# Minibinder variants against an Hpt domain-containing protein

The target is an Hpt domain-containing protein from Pseudomonadota.

Target sequence: MTREVIALFRTDAVLRLDAIGEAIRSDDAQALSWASHALVGAAGNVGAVAMQSVGMALETHAKTGVVPVNATQQLERLRGYWEKTRAVLDNWL

Starting minibinder: MSLMEIALEALDEIEKTQGKDPESKIGYKFLKNLLKDIFKESPSAEEAFNKFSPILYALSEELGEIFEKRAKKKIKLNN

A model of the two together, with the target as the first chain:
Amino acid sequence: MTREVIALFRTDAVLRLDAIGEAIRSDDAQALSWASHALVGAAGNVGAVAMQSVGMALETHAKTGVVPVNATQQLERLRGYWEKTRAVLDNWL
Amino acid sequence: MSLMEIALEALDEIEKTQGKDPESKIGYKFLKNLLKDIFKESPSAEEAFNKFSPILYALSEELGEIFEKRAKKKIKLNN
Repeated sequence: MTREVIALFRTDAVLRLDAIGEAIRSDDAQALSWASHALVGAAGNVGAVAMQSVGMALETHAKTGVVPVNATQQLERLRGYWEKTRAVLDNWL
Repeated sequence: MSLMEIALEALDEIEKTQGKDPESKIGYKFLKNLLKDIFKESPSAEEAFNKFSPILYALSEELGEIFEKRAKKKIKLNN
């Protein structure tokens, strides 16, 4: 049961992080808002609070109609949290 | 009180103080189920606890710190 939730999170997190990256490269605030919202949901399902927090900040800023100047830095924080989480979960699985 | 029950109670207390949002409720439900599964699969309660704590830290360092503080306090009170 928990392994099924983790498998979904692993797939979903990669998709949403890639979408955030594409939204930043395209300077697309609406796409960034949507991808960030989806990441927040995926992270919330597994209690990934650090990823949730960064994703919420990105979503909130993007909703004002701009891609934040620090968006790439925040994405790198998200990818770092994701890699740490993936490594620990993979070790348990 | 078993070590698993102590750990679950610590998560419950954290949820009551930190997680009022509906999204937080889903995450805490997952974490409690994960803890139970780890305890079922581990050869000892101590090993289960030592497996769960690093996973929680990876998801959130703050939650990991709070969890260990609360669980260790409860363990002392039961000794």

All structures and binding effects described here are computed predictions rather than measurements.

## E23M and I66E

Binder Glu23, in helix 2, grazes target Val40, Gly44 and Gln52, while Ile66, in helix 4, has no stable target contact. Introduced into the starting design, E23M and I66E produce a predicted gain in binding, and this variant becomes the parent sequence.

Met23 rests against target Gly41, and Glu66 stays out of contact. Binder Leu59 gains target Gly47 but loses a backbone hydrogen bond to Val49, and binder Ile55 leaves Trp92. Methionine may cover the exposed, glycine-rich helix surface better than a carboxylate, although neither mutation is tested alone.

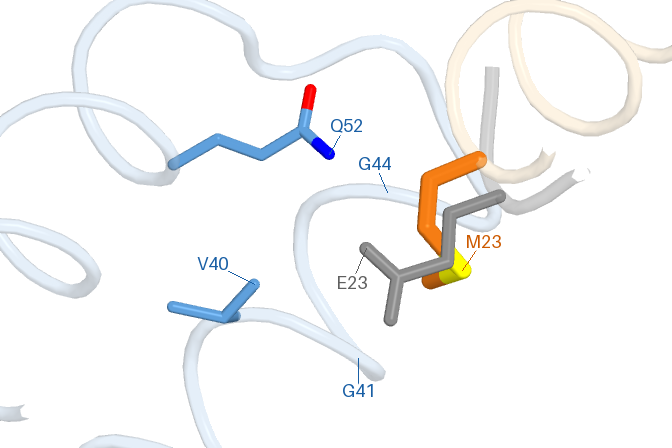
E23M near target Val40, Gly41, Gly44 and Gln52, with the old side chain gray, the new one orange and target residues blue. Only one of the repeated predictions is pictured each time, with dashes for its possible hydrogen bonds; the text goes by what most predictions agree on, which may be fewer bonds.

## F30M and A58D

Binder Phe30, in helix 2, lies against target Thr2, Val5, Ile6 and Val46, and Ala58, in helix 3, against Lys84 and Val88. F30M with A58D makes predicted binding much weaker.

No reliable complex emerges. Methionine may fill the largely nonpolar site less well than a ring, and aspartate puts a charge beside Val88; either could be responsible.

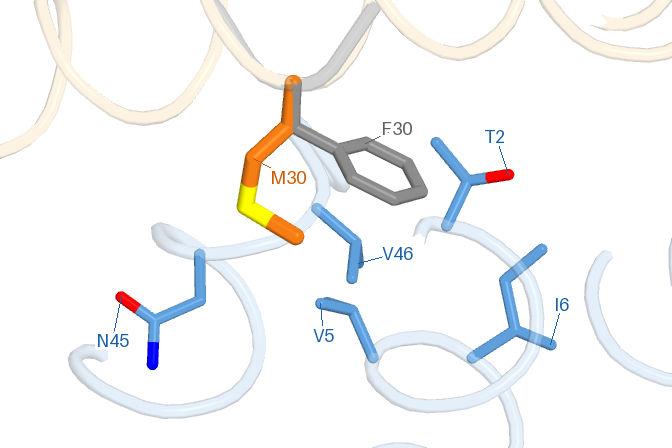
F30M overlaid on the parent's pose, with target Thr2, Val5, Ile6, Asn45 and Val46.

## L59I and S60D

Binder Leu59, in helix 3, contacts the target loop at Gly47 and Ala48 and forms a backbone hydrogen bond with Ala50; the adjoining Ser60 touches Val49. With L59I and S60D, the variant is predicted to bind about as tightly as the parent sequence, which is retained.

Ile59 contacts Val46 and Ala48, while Asp60 meets Ala48 and Val49 and hydrogen-bonds to the Val49 and Ala50 backbone. Binder Glu61 gains a salt bridge with target Lys84, but Ile38 loses Trp92, and Ile55 trades Val88 for Trp92. Gains and losses appear to cancel.

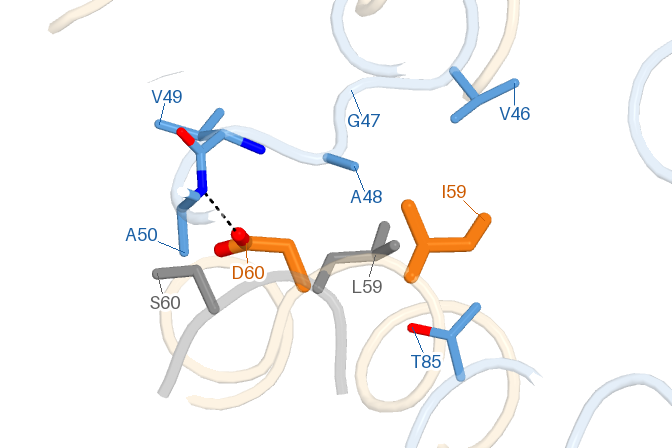
L59I and S60D beside target Val46 through Ala50 and Thr85.

## M23Q and L59V

Binder Met23 touches target Gly41, and Leu59 sits on the Gly47–Ala48 loop. With M23Q and L59V in place, the binder underperforms the parent sequence in the prediction.

Gln23 hydrogen-bonds to the Gly41 backbone and contacts Gly44. Val59 keeps the loop contacts and regains the Val49 backbone bond. The added hydrogen bonds may not compensate for a smaller nonpolar surface.

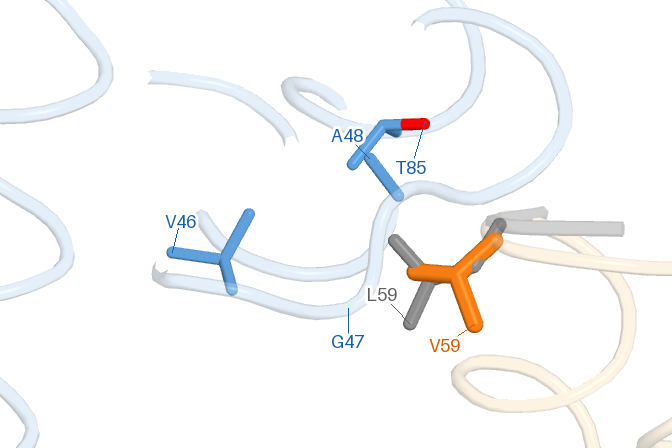
L59V with target Val46, Gly47, Ala48 and Thr85.

## L34Y and L59M

Binder Leu34, in helix 2, contacts target Thr2 and Trp92, while Leu59 covers Gly47 and Ala48. If the binder undergoes L34Y and L59M, its complex with the target is expected to form far less readily.

The variant cannot be placed with confidence. Tyrosine may be too bulky beside Trp92, though this pair cannot separate that effect from the methionine's.

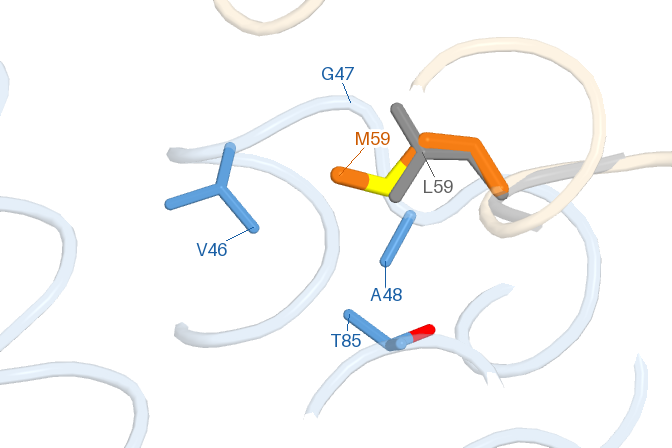
L59M, from the L34Y/L59M variant, with target Val46, Gly47, Ala48 and Thr85.

## L34I and L59M

The same binder leucines change, Leu34 beside target Thr2 and Trp92 and Leu59 on the loop. For the L34I/L59M variant, predicted binding deteriorates.

Ile34 keeps both partners, and Met59 holds the loop, adding Thr85 and the Val49 backbone bond. Because Met59 permits a defined complex here, Tyr34 is the likelier cause of the preceding disruption. The contacts do not explain the present loss.

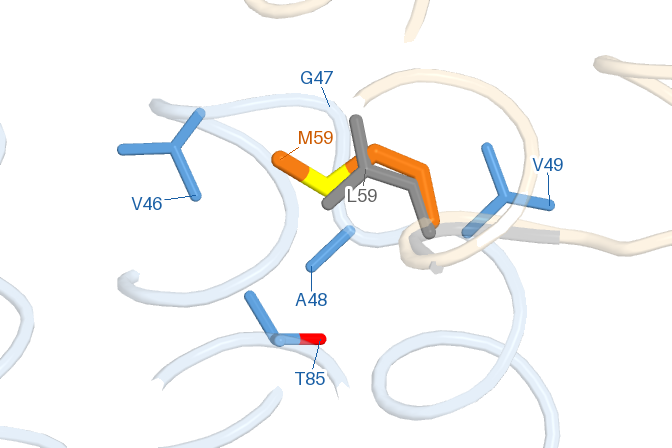
L59M, from the L34I/L59M variant, with target Val46 through Val49 and Thr85.

## P54A and L63Q

Binder Pro54, in helix 3, only brushes target Val88, and Leu63, in helix 4, has no persistent contact in the parent. P54A and L63Q produce a gain in modelled binding and are carried forward.

Ala54 remains marginal to Val88, and Gln63 lightly touches Val49. Binder Leu59 recovers its backbone bond to Val49 as Ser60 loses contact with that residue. Removing proline may regularize helix 3, but the contribution of each mutation is unresolved.

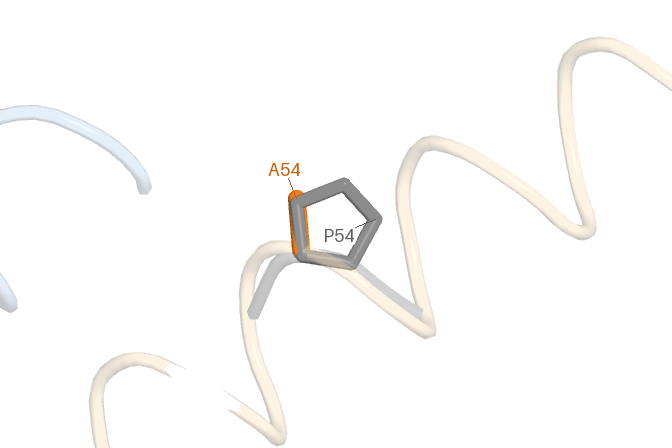
P54A, with no target residue close enough to be drawn.

## L56M and E68V

Binder Leu56, in helix 3, and Glu68, in helix 4, make no lasting target contact. L56M with E68V makes predicted binding essentially no different, and neither is kept.

The new side chains also stay clear of the target. The backbone bond between binder Leu59 and target Val49 disappears, suggesting that it matters little by itself.

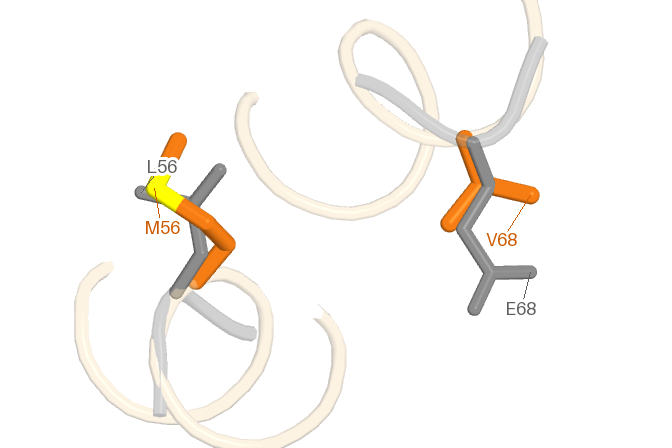
L56M and E68V, with no target residue close enough to be drawn.

## I55K and A58F

In helix 3, binder Ile55 contacts target Val88 and Leu89, and Ala58 contacts Lys84 and Val88. The I55K/A58F variant is predicted to be a far looser binder than the parent sequence.

Its position on the target is uncertain. Lysine would bring charge into a nonpolar patch, and phenylalanine could crowd a closely apposed helix.

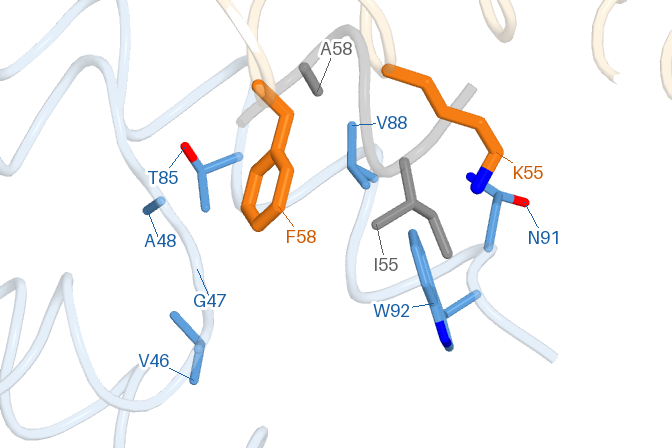
A58F and I55K with target residues including Thr85, Val88 and Trp92.

## S2T, I14V, Y28F and L31Q

Binder Ser2, Ile14 and Tyr28 do not engage the target, while Leu31, in helix 2, skims target Val46 and Gly47. With S2T, I14V, Y28F and L31Q in place, the binder is predicted to outperform the parent sequence and replaces it.

Gln31 hydrogen-bonds to the backbone of Val46 and Gly47; the other new residues remain out of contact. Binder Ala58 gains a backbone bond to Thr85 but leaves Lys84, Ser60 regains Val49, and Leu59 loses Gly47. An amide can satisfy exposed backbone groups as leucine cannot, making Gln31 a plausible contributor, though it is not isolated.

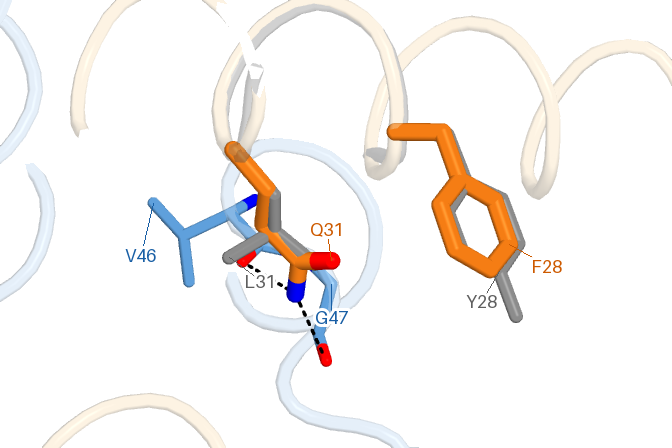
L31Q and Y28F, shown with target Val46 and Gly47.

## L34I and I38L

Binder Leu34 touches target Thr2 and Trp92, and Ile38, a helical turn away, also meets Trp92. If the binder undergoes L34I and I38L, the complex is predicted to form much less readily.

Both residues keep their partners, so the contacts alone give no explanation. Both Ile34 variants lose ground, which suggests that the branching of the side chain matters beside Trp92.

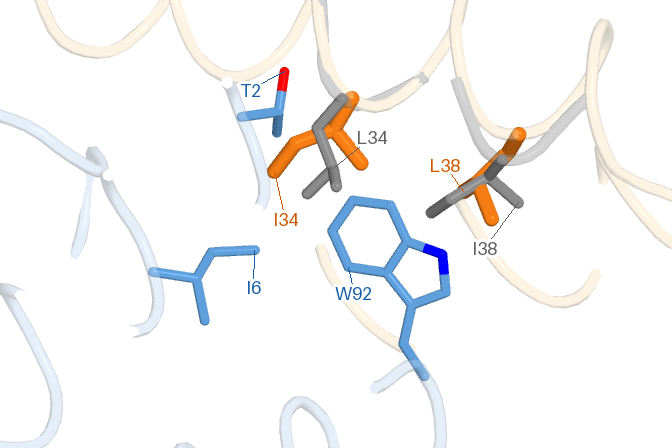
L34I and I38L with target Thr2, Ile6 and Trp92.

## F30R and A54Y

Binder Phe30 occupies the site formed by target Thr2, Val5, Ile6 and Val46, while Ala54 is at the fringe of Val88. For the F30R/A54Y variant, modelled binding deteriorates sharply.

No dependable binding mode is found. Burying arginine among nonpolar side chains is probably costly, and the larger Tyr54 may also interfere.

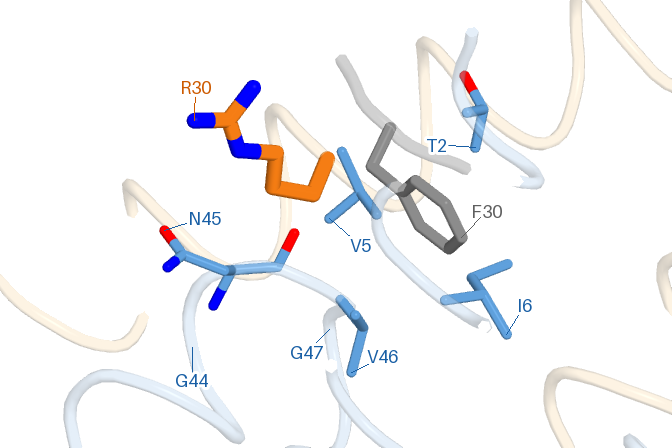
F30R with target Thr2, Val5, Ile6 and Gly44 through Gly47.

## F30M and Q31L

Binder Phe30 contacts target Thr2, Val5, Ile6 and Val46, and Gln31 bonds to the Val46 and Gly47 backbone. Introduced into the parent sequence, F30M and Q31L produce a large predicted loss in binding.

The complex is again poorly defined. Leu31 is compatible with earlier complexes, whereas every variant lacking Phe30 loses a reliable placement, so removal of the ring is probably the main cause.

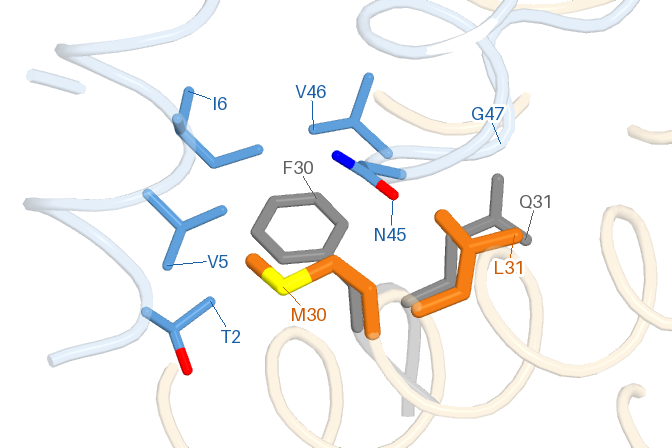
F30M and Q31L with target Thr2, Val5, Ile6 and Asn45 through Gly47.

## A7V and Q18F

Binder Ala7 and Gln18 lie in helix 1, without sustained target contact. A7V with Q18F makes predicted binding stronger, and the variant becomes the parent sequence.

Neither new residue engages the target. Binder Ile26 loses target Asn45, and Ala58 loses its bond to Thr85. These changes do not account for the gain, which may arise indirectly through the binder's fold.

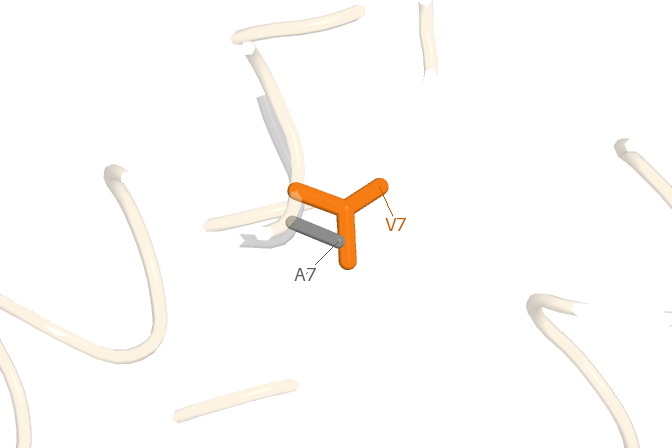
A7V, with no target residue close enough to be drawn.

## I55L and A58W

Binder Ile55 rests on target Val88 and Leu89, and Ala58 on Val88. With I55L and A58W, the variant is expected to bind far more loosely than the parent sequence.

Leu55 preserves both contacts, but Trp58 meets Lys84 instead of Val88. Together with the Asp58 and Phe58 variants, this suggests little room at position 58, although each carries a second mutation.

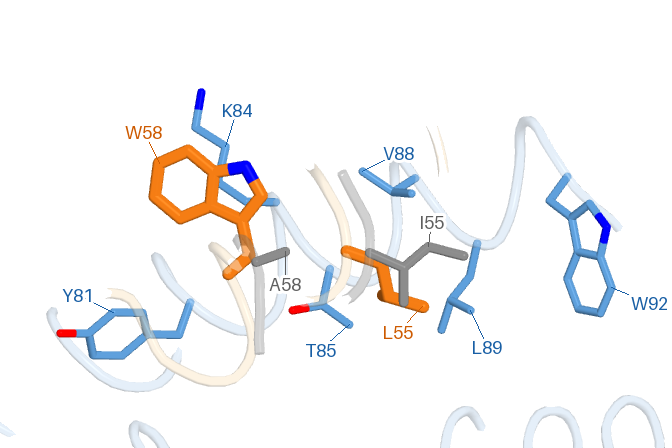
I55L and A58W with target residues including Lys84, Val88, Leu89 and Trp92.

## L3E and M4E

Binder Leu3 and Met4, at the start of helix 1, form no consistent target contact. With L3E and M4E in place, the binder roughly matches the parent sequence in predicted binding, and the parent is retained.

Both glutamates remain off the interface, which probably explains why their charge is tolerated.

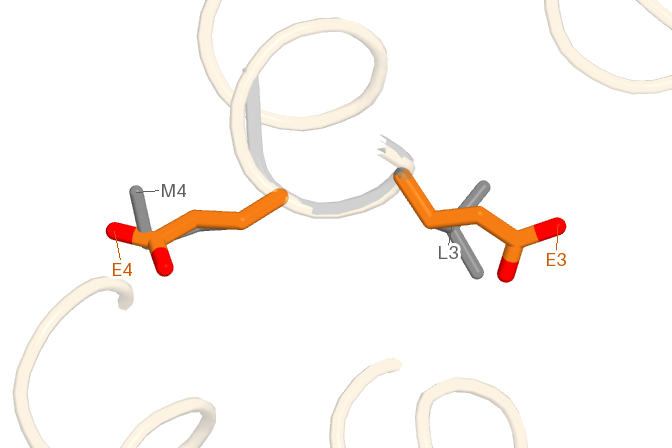
L3E and M4E, with no target residue close enough to be drawn.

## T17K and E61P

Binder Thr17, in helix 1, and Glu61, at the start of helix 4, lack stable target contacts. If the binder undergoes T17K and E61P, its complex is expected to form about as readily, and neither mutation is adopted.

Lys17 stays out of contact, and Pro61 just reaches target Ala50. Proline is often tolerated at the beginning of a helix.

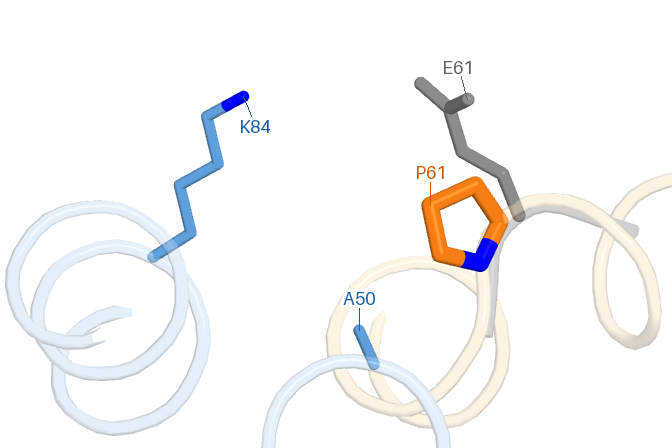
E61P with target Ala50 and Lys84.

## Final design and target preferences

The best design is the A7V/Q18F variant, which also carries S2T, I14V, E23M, Y28F, L31Q, P54A, L63Q and I66E. Its interface is modelled with confidence, and its predicted binding far exceeds that of the starting design.

Final sequence: MTLMEIVLEALDEVEKTFGKDPMSKIGFKFQKNLLKDIFKESPSAEEAFNKFSAILYALSEEQGEEFEKRAKKKIKLNN

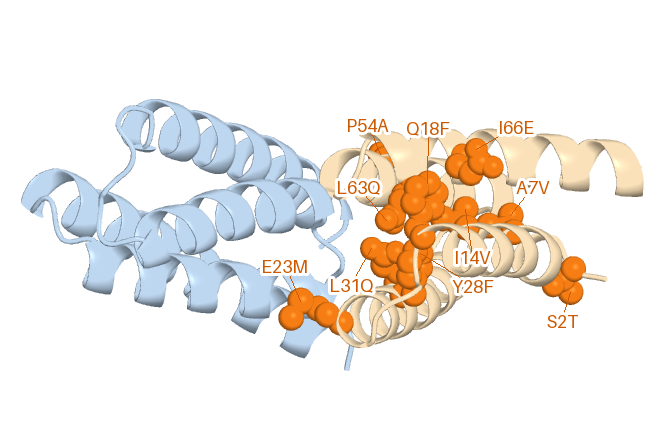
The final complex, with the target pale blue, the binder pale orange and side chains that differ from the start as orange spheres.

On binder helix 2, the predictions favor aromatic Phe30 against target Thr2, Val5, Ile6 and Val46, and aliphatic Leu34 and Ile38 against Trp92. The target's glycine-rich stretch suits Met23 over Gly44, Gly27 bonded backbone to backbone with Gly44, and the Gln31 amide at the Val46 and Gly47 backbone. Binder Asp37 hydrogen-bonds to Thr2 and Glu41 forms a salt bridge with Arg3, though these and Gly27 are never varied.

On helix 3, the predictions favor nonpolar Ile55 against target Val88 and Leu89, small Ala58 against Val88, and Leu59 on the Gly47–Ala48 loop, with backbone bonds to Val49 and Ala50 and Ser60 alongside. As inferred from paired mutations, they disfavor replacing Phe30, placing tyrosine or isoleucine at position 34, charging position 55, and adding bulk or charge at position 58. Extra hydrogen bonds alone do not ensure a predicted gain.